Target, a helix-turn-helix domain-containing protein from Eubacteriales: MYYDAIETGRRIQKLRKGKGLTQEQLASLLKVTDRHIRSVESGERNASIDLLVSLSDIFNVSLDYLILGKQTRKQMKEEIHAMLENLSAMVERL

Starting nanobody, numbered sequentially along its chain: QVQLVESGGGLVQVGGSLRLSCVVSGSISSNDILGWYRQAPGKRREMVADIISERYIAYAGSVKGRFTISRDNAKKTSYLQMNNVKPEDTGVYYCRLGFSTSYWGQGTQVTVSS

Computed backbone of the complex, before any changes:
């Protein structure tokens, strides 16, 4: 297993969008610039360990998921729940 | 269905204090983002404060040191404590929930008078 900055960035972006956050809003919460978040999400820059720990905390996901894409049964259940909530919201909007 | 209801707005004198509350109906998690935004007449809605937890709080520069955001997860409520208010704080204050999409309250008017 190796670190893939592009795939880690895509996972971060998916999680951010799932919380309804703009890059600027996430950056403000993490005390970094919105340019830095954009660079990490695109894979242009590697996320620092401190940033990954904060993202793990904010999004309630493991570092293994962020860094390597490894999902536990718990993470799969949480992702399925999020998908169900999205589908419910879409149905309510007709 | 998620609904947000703001309360606590009203008239306040310059230098005074006001506490806004936002009650969220429906399911929220401790990791959902709650926020307060405001809109003055003729201006864009602007962020005032966002909170996930005591560790992850953001404030607009114009309110830092004067306003405090907090949340009570048991009551599904976010609070905005507004201290040392200024005329430029006048506007409609909206509660926001960051979920797969953003949910907004109807707004509560805050008017700062001299």
């Amino acid at each position: 297993m190796y670190y893939d900055a592009i795939e880690t960035g895509r996972r971060i972006q998916k999680l951010r969008k799932g919380k309804g956050l703009t890059q600027e809003q996430l950056a403000s919460l993490l005390k970094v610039t919105d340019r830095h978040i954009r660079s990490v999400e695109s894979g242009e820059r590697n996320a620092s360990i401190d940033l990954l720990v904060s993202l793990s905390d904010i999004f309630n996901v493991s570092l293994d998921y962020l860094i390597l894409g490894k999902q536990t049964r718990k993470q799969m259940k949480e992702e399925i729940h999020a998908m169900l909530e999205n589908l419910s919201a879409m149905v309510e909007r007709l | 269905q998620v609904q947000l209801v703001e309360s606590g707005g009203g008239l306040v004198q310059v230098g005074g204090s006001l506490r806004l509350s936002c009650v969220v109906s429906g399911s929220i998690s401790s990791n959902d983002i709650l926020g307060w935004y405001r809109q003055a007449p003729g201006k864009r809605r602007e962020m005032v404060a966002d909170i996930i937890s005591e560790r992850y709080i953001a404030y607009a520069g114009s309110v830092k040191g004067r306003f405090t955001i907090s949340r009570d997860n048991a009551k599904k409520t976010s609070y905005l404590q507004m201290n040392n208010v200024k005329p430029e704080d006048t506007g409609v204050y909206y509660c926001r929930l960051g979920f797969s999409t953003s949910y907004w309250g109807q707004g509560t008017q805050v008017t700062v008078s001299s």

All structures and binding outcomes here are computer predictions, not measurements.

## Candidate 1

The p.Asp32Asn + p.Tyr56Leu + p.Ser100Met variant is predicted to be strongly detrimental to binding. No reliable pose emerges. In the parent sequence, Asp32 in CDR1 forms a salt bridge with target Lys19, and Tyr56 in CDR2 packs against target Ser54, Asp57 and Ile58 while hydrogen-bonding to Asp57. Ser100 in CDR3 hydrogen-bonds to target Gly18 and Asn86. The edits remove a charge, an aromatic ring and two hydroxyls, so any of them could be responsible.

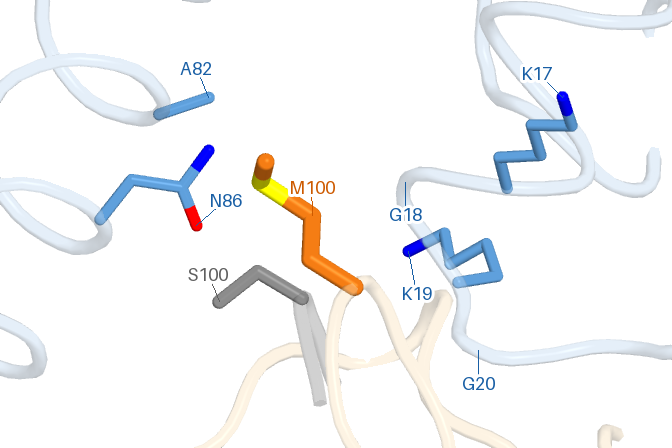
Binder p.Ser100Met, overlaid on the parent pose near target Gly18 and Asn86, with the old side chain gray, the new one orange and target residues blue. Throughout, dashed lines are the polar contacts of just the one model drawn; only those that persist from model to model count as bonds in the text.

## Candidate 2

Compared with the parent sequence, p.Ile52Ala + p.Arg96Ser is predicted to reduce affinity sharply. The complex cannot be placed with confidence. Ile52 in CDR2 rests on target Leu29 and Ile58, a hydrophobic patch that alanine is probably too small to cover. Serine is likewise unlikely to reach the target Gly20 backbone, to which Arg96 in CDR3 hydrogen-bonds.

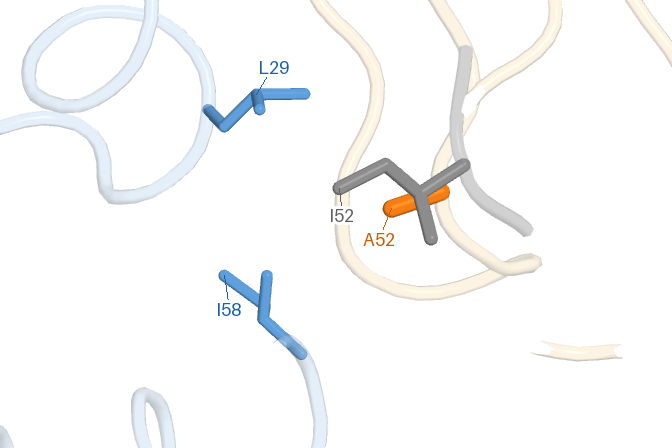
Binder p.Ile52Ala beside target Leu29 and Ile58.

## Candidate 3

With p.Ile33Thr + p.Phe99Met, the nanobody is expected to bind more tightly than the parent sequence. In CDR1, Thr33 packs on target Leu21 as isoleucine did. In CDR3, Met99 keeps the backbone hydrogen bond to target Gly20 but gives up phenylalanine's packing on Glu85.

Elsewhere, binder Tyr56 gains contact with target Leu30, Ser100 loses its bond to target Asn86, and Asn31 bonds to target Lys19 through its side chain instead of its backbone. These shifts do not clearly explain the gain. Both edits carry forward.

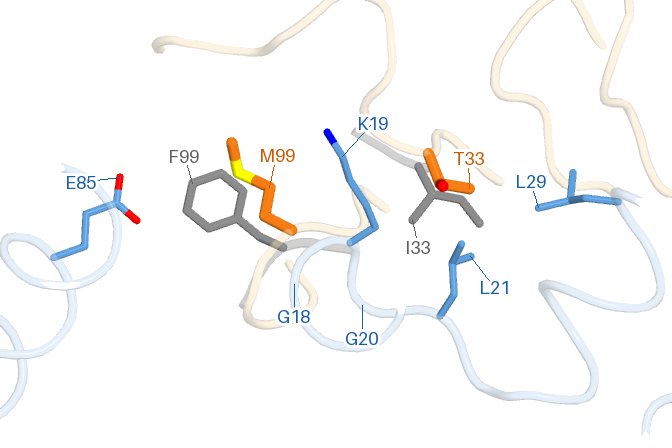
Binder p.Phe99Met + p.Ile33Thr near target Gly20, Leu21 and Glu85.

## Candidate 4

For p.Asp50Tyr + p.Tyr56Ser, the computed verdict is heavily detrimental. No dependable pose remains. Serine keeps a hydroxyl but lacks the ring that lets Tyr56 span target Leu30, Ser54, Asp57 and Ile58. Asp50, also in CDR2, only grazes target Gln25 and Leu29, and a bulky tyrosine there may crowd the interface.

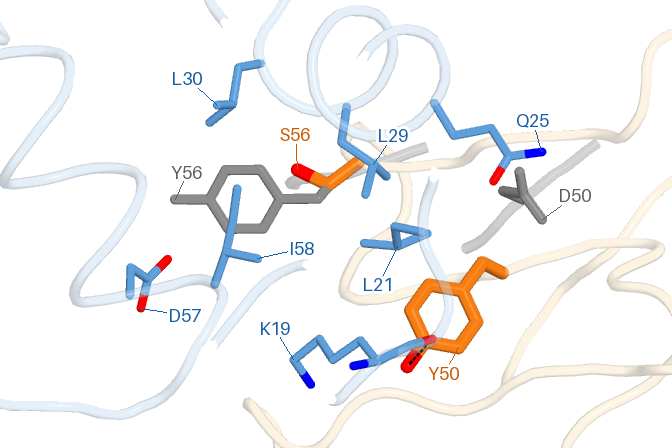
Binder p.Tyr56Ser + p.Asp50Tyr near target Gln25, Leu29, Leu30, Asp57 and Ile58.

## Candidate 5

Relative to the parent sequence, p.Leu34Met + p.Met99Phe + p.Ser100Val is predicted to lower affinity. CDR3 loses its backbone hydrogen bonds from positions 99 and 100 to target Gly20 and Gly18. Instead, Phe99 packs on target Asn86 and Ala89, Tyr103 meets target Arg93, and Val100 makes only glancing contacts. Binder position 34 has no steady contact either way.

Phe99 held the Gly20 bond in the starting design, so the β-branched valine is a plausible, though unproven, cause of the rearrangement.

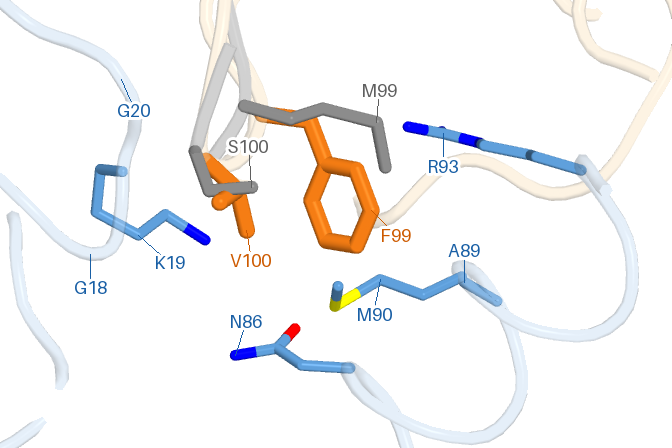
Binder p.Met99Phe + p.Ser100Val, with the parent laid onto the new pose, near target Gly18, Gly20, Asn86 and Ala89.

## Candidate 6

Here p.Gly98Leu + p.Ser100Gly yields a tighter predicted binder than the parent sequence. Gly98 in CDR3 only brushed the target, whereas Leu98 packs on the target's Gly20–Leu21 loop. Position 100 switches its backbone hydrogen bond from target Gly18 to Lys19, perhaps helped by glycine's flexibility.

The new hydrophobic contact may offset three losses: binder Thr33's packing on target Leu21, and the hydrogen bonds from framework Tyr37 to target Gln25 and from Arg96 to target Gly20. Both edits are kept.

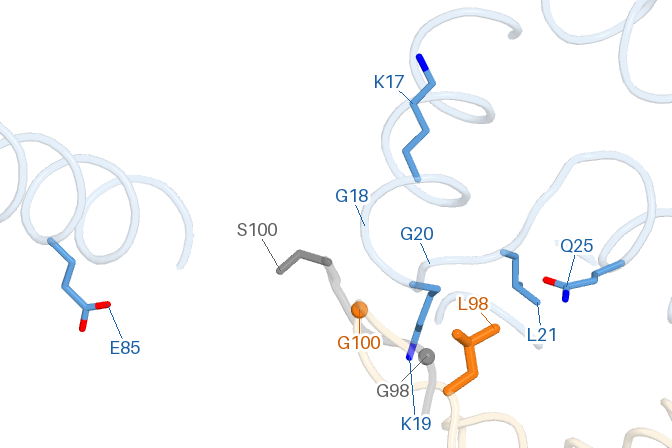
Binder p.Gly98Leu + p.Ser100Gly near target Gly18, Lys19, Gly20 and Leu21.

## Candidate 7

The modelled effect of p.Ser30Asp + p.Ile57Thr on binding is detrimental. Position 30 in CDR1 has no steady target contact, and Thr57 in CDR2 retains the backbone hydrogen bond to target Lys31. Binder Asn31 regains a backbone bond to target Lys19, while Tyr56 slips off target Leu30. The edited residues' own contacts do not account for the decline.

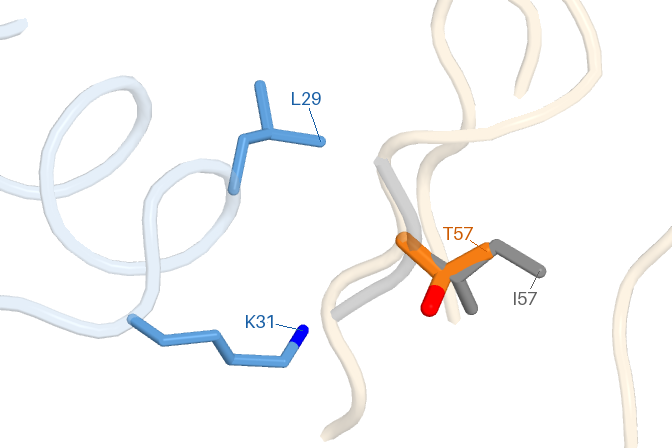
Binder p.Ile57Thr beside target Leu29 and Lys31.

## Candidate 8

Against the parent sequence, p.Ile52Thr + p.Arg55Gly is predicted to weaken affinity severely. No credible pose is found. Threonine keeps isoleucine's branching but brings a hydroxyl to the greasy surface of target Leu29 and Ile58. Arg55 makes only light contact with target Asp57, but glycine removes a complementary charge and may loosen CDR2.

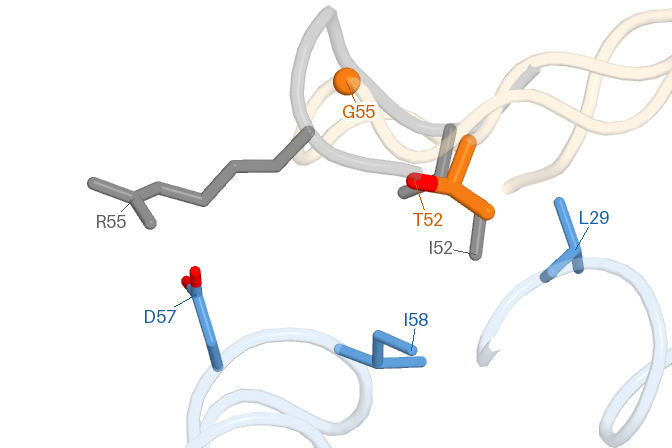
Binder p.Ile52Thr + p.Arg55Gly, overlaid on the parent pose near target Leu29, Asp57 and Ile58.

## Candidate 9

Carrying p.Ser29Phe + p.Asp32Asn + p.Ile52Leu, the nanobody is expected to bind far more loosely than the parent sequence. Its placement becomes uncertain. Neutral asparagine cannot reproduce Asp32's salt bridge with target Lys19. Leucine remains hydrophobic but presents a different shape to target Leu29 and Ile58. Binder Ser29 in CDR1 has no steady contact to lose, which makes the other two edits likelier causes.

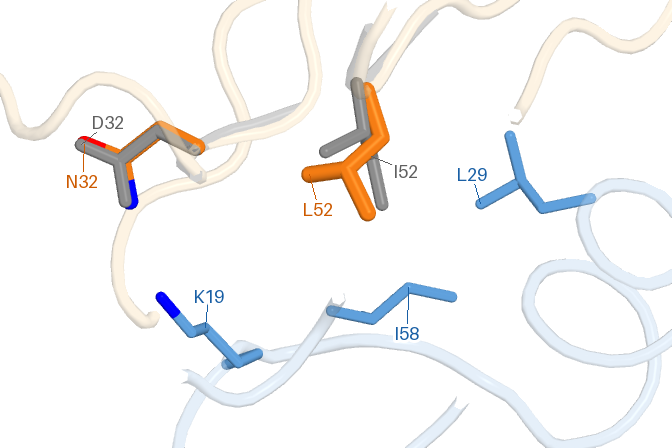
Binder p.Ile52Leu + p.Asp32Asn, overlaid on the parent pose near target Lys19, Leu29 and Ile58.

## Candidate 10

The predicted verdict on p.Arg55Lys + p.Thr101Arg is inconsequential, with binding about unchanged. Lysine preserves the positive charge and the light touch on target Asp57. Position 101 in CDR3 makes no steady contact with either side chain. The parent sequence stays as it is.

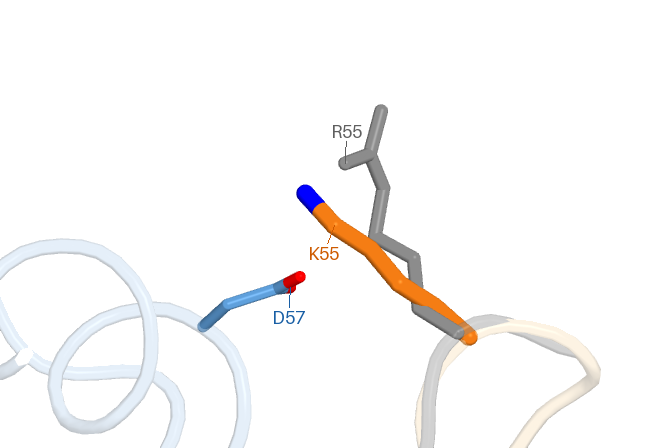
Binder p.Arg55Lys beside target Asp57.

## Candidate 11

Compared with the parent sequence, p.Tyr56Trp + p.Ile57Asn + p.Gly100Lys is predicted to cut affinity steeply. The pose is no longer trustworthy. Tryptophan is larger than tyrosine and lacks the hydroxyl suited to target Asp57. Binder positions 57 and 100 bond through their backbones to target Lys31 and Lys19. The new side chains could disturb that geometry, and Lys100 brings a like charge near Lys19.

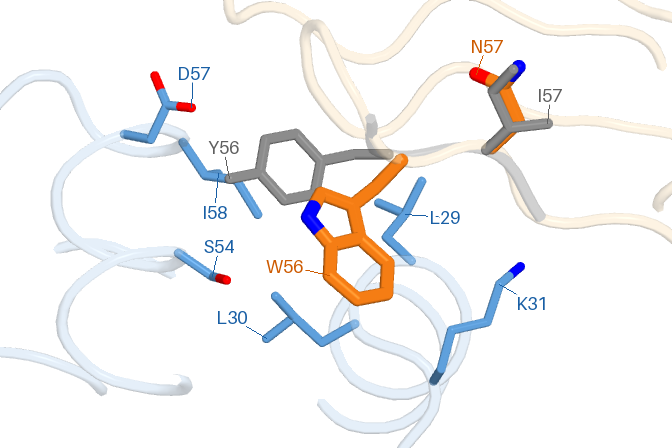
Binder p.Tyr56Trp + p.Ile57Asn, overlaid on the parent pose near target Leu30, Lys31, Asp57 and Ile58.

## Candidate 12

With p.Asp32Gln + p.Ile57Val, the modelled binder is much looser than the parent sequence. It has no well-defined pose. Valine is a conservative replacement at a position that bonds to target Lys31 through its backbone. Suspicion therefore falls on Gln32, which, like asparagine, offers no charge to target Lys19.

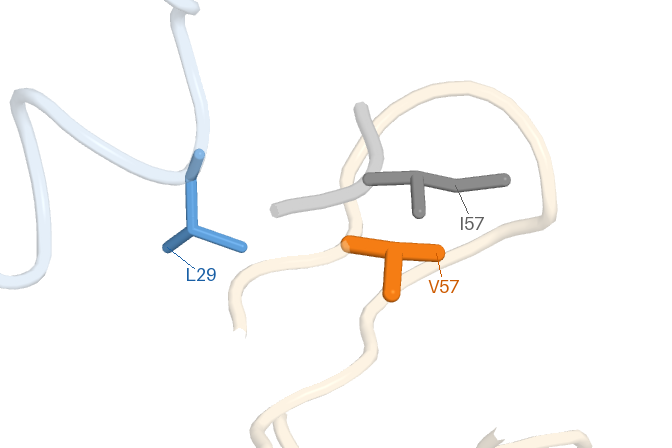
Binder p.Ile57Val beside target Leu29.

## Candidate 13

For p.Arg55Leu + p.Tyr56Trp, the predicted effect on binding is severely detrimental. No convincing complex forms. Both CDR2 edits face target Asp57: one removes a nearby positive charge, the other a hydrogen-bonding hydroxyl. Tryptophan may also fit poorly where Tyr56 lies against target Leu29, Leu30, Ser54 and Ile58.

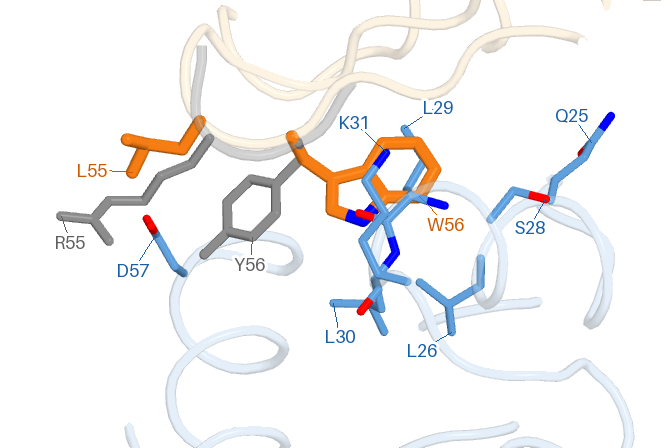
Binder p.Tyr56Trp + p.Arg55Leu, overlaid on the parent pose near target Leu29, Leu30 and Asp57.

## Candidate 14

Relative to the parent sequence, p.Ile52Leu + p.Tyr56Leu + p.Gly100Glu is expected to reduce affinity greatly. Again the pose is unresolved. The two leucines reshape the contact with target Leu29 and Ile58, suggesting that hydrophobicity alone is insufficient. Glu100 could in principle pair with target Lys19, but may constrain the backbone that bonds there.

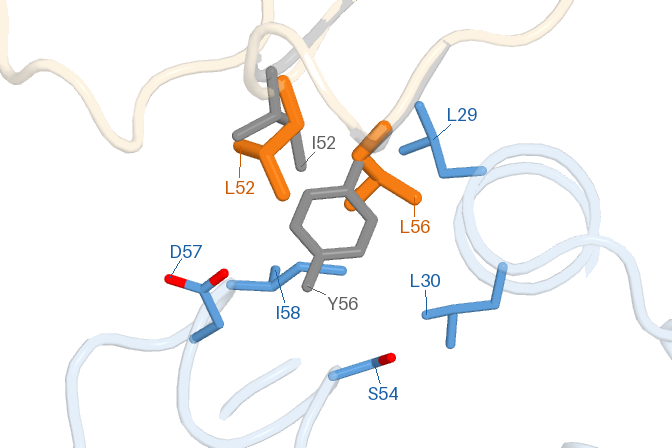
Binder p.Tyr56Leu + p.Ile52Leu, overlaid on the parent pose near target Leu29, Leu30, Asp57 and Ile58.

## Candidate 15

The p.Thr33Ile + p.Tyr56Ile variant is a far looser predicted binder than the parent sequence. No pose is well supported. Thr33 only skims target Leu21 and Leu29, and isoleucine was accommodated there in the starting design. The likelier cause is Ile56, which offers neither tyrosine's flat packing surface nor its hydrogen bond to target Asp57.

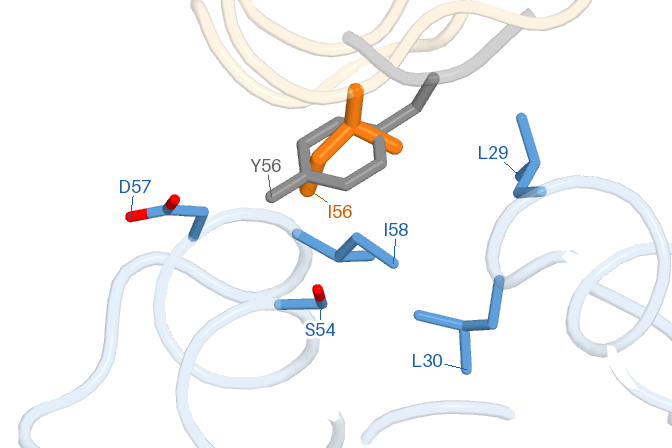
Binder p.Tyr56Ile near target Leu29, Leu30, Ser54, Asp57 and Ile58.

## Candidate 16

For p.Ser29Phe + p.Ile57Thr + p.Ser102Ala, the computed effect on binding is beneficial. Phe29 reaches just to target Lys19, Thr57 keeps the backbone bond to target Lys31, and position 102 in CDR3 still has no steady contact. Binder Thr33 regains its packing on target Leu21, while Leu98 loses that on target Gly20.

These small shifts do not single out a cause. Phe29 and Thr57 each appeared in a weaker candidate, so their companion edits evidently matter. All three edits carry forward.

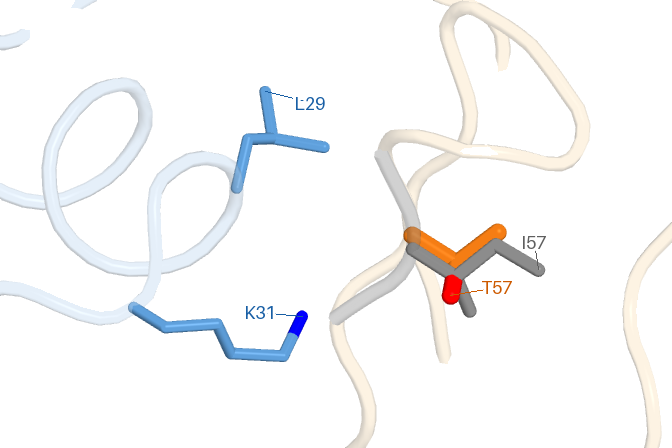
Binder p.Ile57Thr beside target Leu29 and Lys31.

## The resulting design

Candidate 16 is the best design overall, with a confidently modelled interface and far stronger predicted binding than the start. It carries p.Ser29Phe + p.Ile33Thr + p.Ile57Thr + p.Gly98Leu + p.Phe99Met + p.Ser100Gly + p.Ser102Ala.

Final sequence: QVQLVESGGGLVQVGGSLRLSCVVSGSIFSNDTLGWYRQAPGKRREMVADIISERYTAYAGSVKGRFTISRDNAKKTSYLQMNNVKPEDTGVYYCRLLMGTAYWGQGTQVTVSS

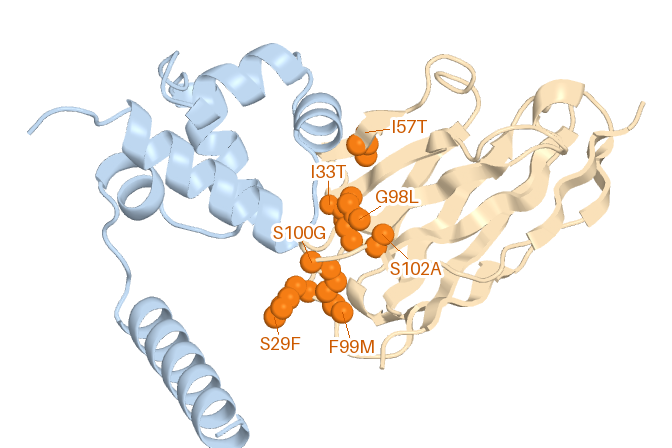
The final complex, with the target pale blue, the binder pale orange and side chains that differ from the start as orange spheres.

## What the target wants

The predictions favor a close CDR2 fit against the target's helices: Ile52 on target Leu29 and Ile58, Ala58 on target Ser28 and Leu29, and Tyr56 across target Leu30, Ser54, Asp57 and Ile58. Target Asp57 takes a hydrogen bond from Tyr56 and, in the final model, a salt bridge from Arg55, where lysine also appears tolerated. Binder Thr57 bonds to target Lys31 through its backbone, and framework Tyr37 bonds to target Gln25.

Around target Lys19, they favor a negative charge at binder position 32, hydrogen bonding from Asn31, which also reaches the target Ile58 backbone, and a backbone bond from a small residue at 100, glycine in the best design. Neighboring target Leu21 suits nonpolar packing from binder Leu98 and Thr33.

The predictions argue against replacing binder Asp32, Ile52 or Tyr56, even conservatively, and more tentatively against uncharged residues at 55 or larger ones at 100. Every candidate with such an edit fares worse, though none tests one alone.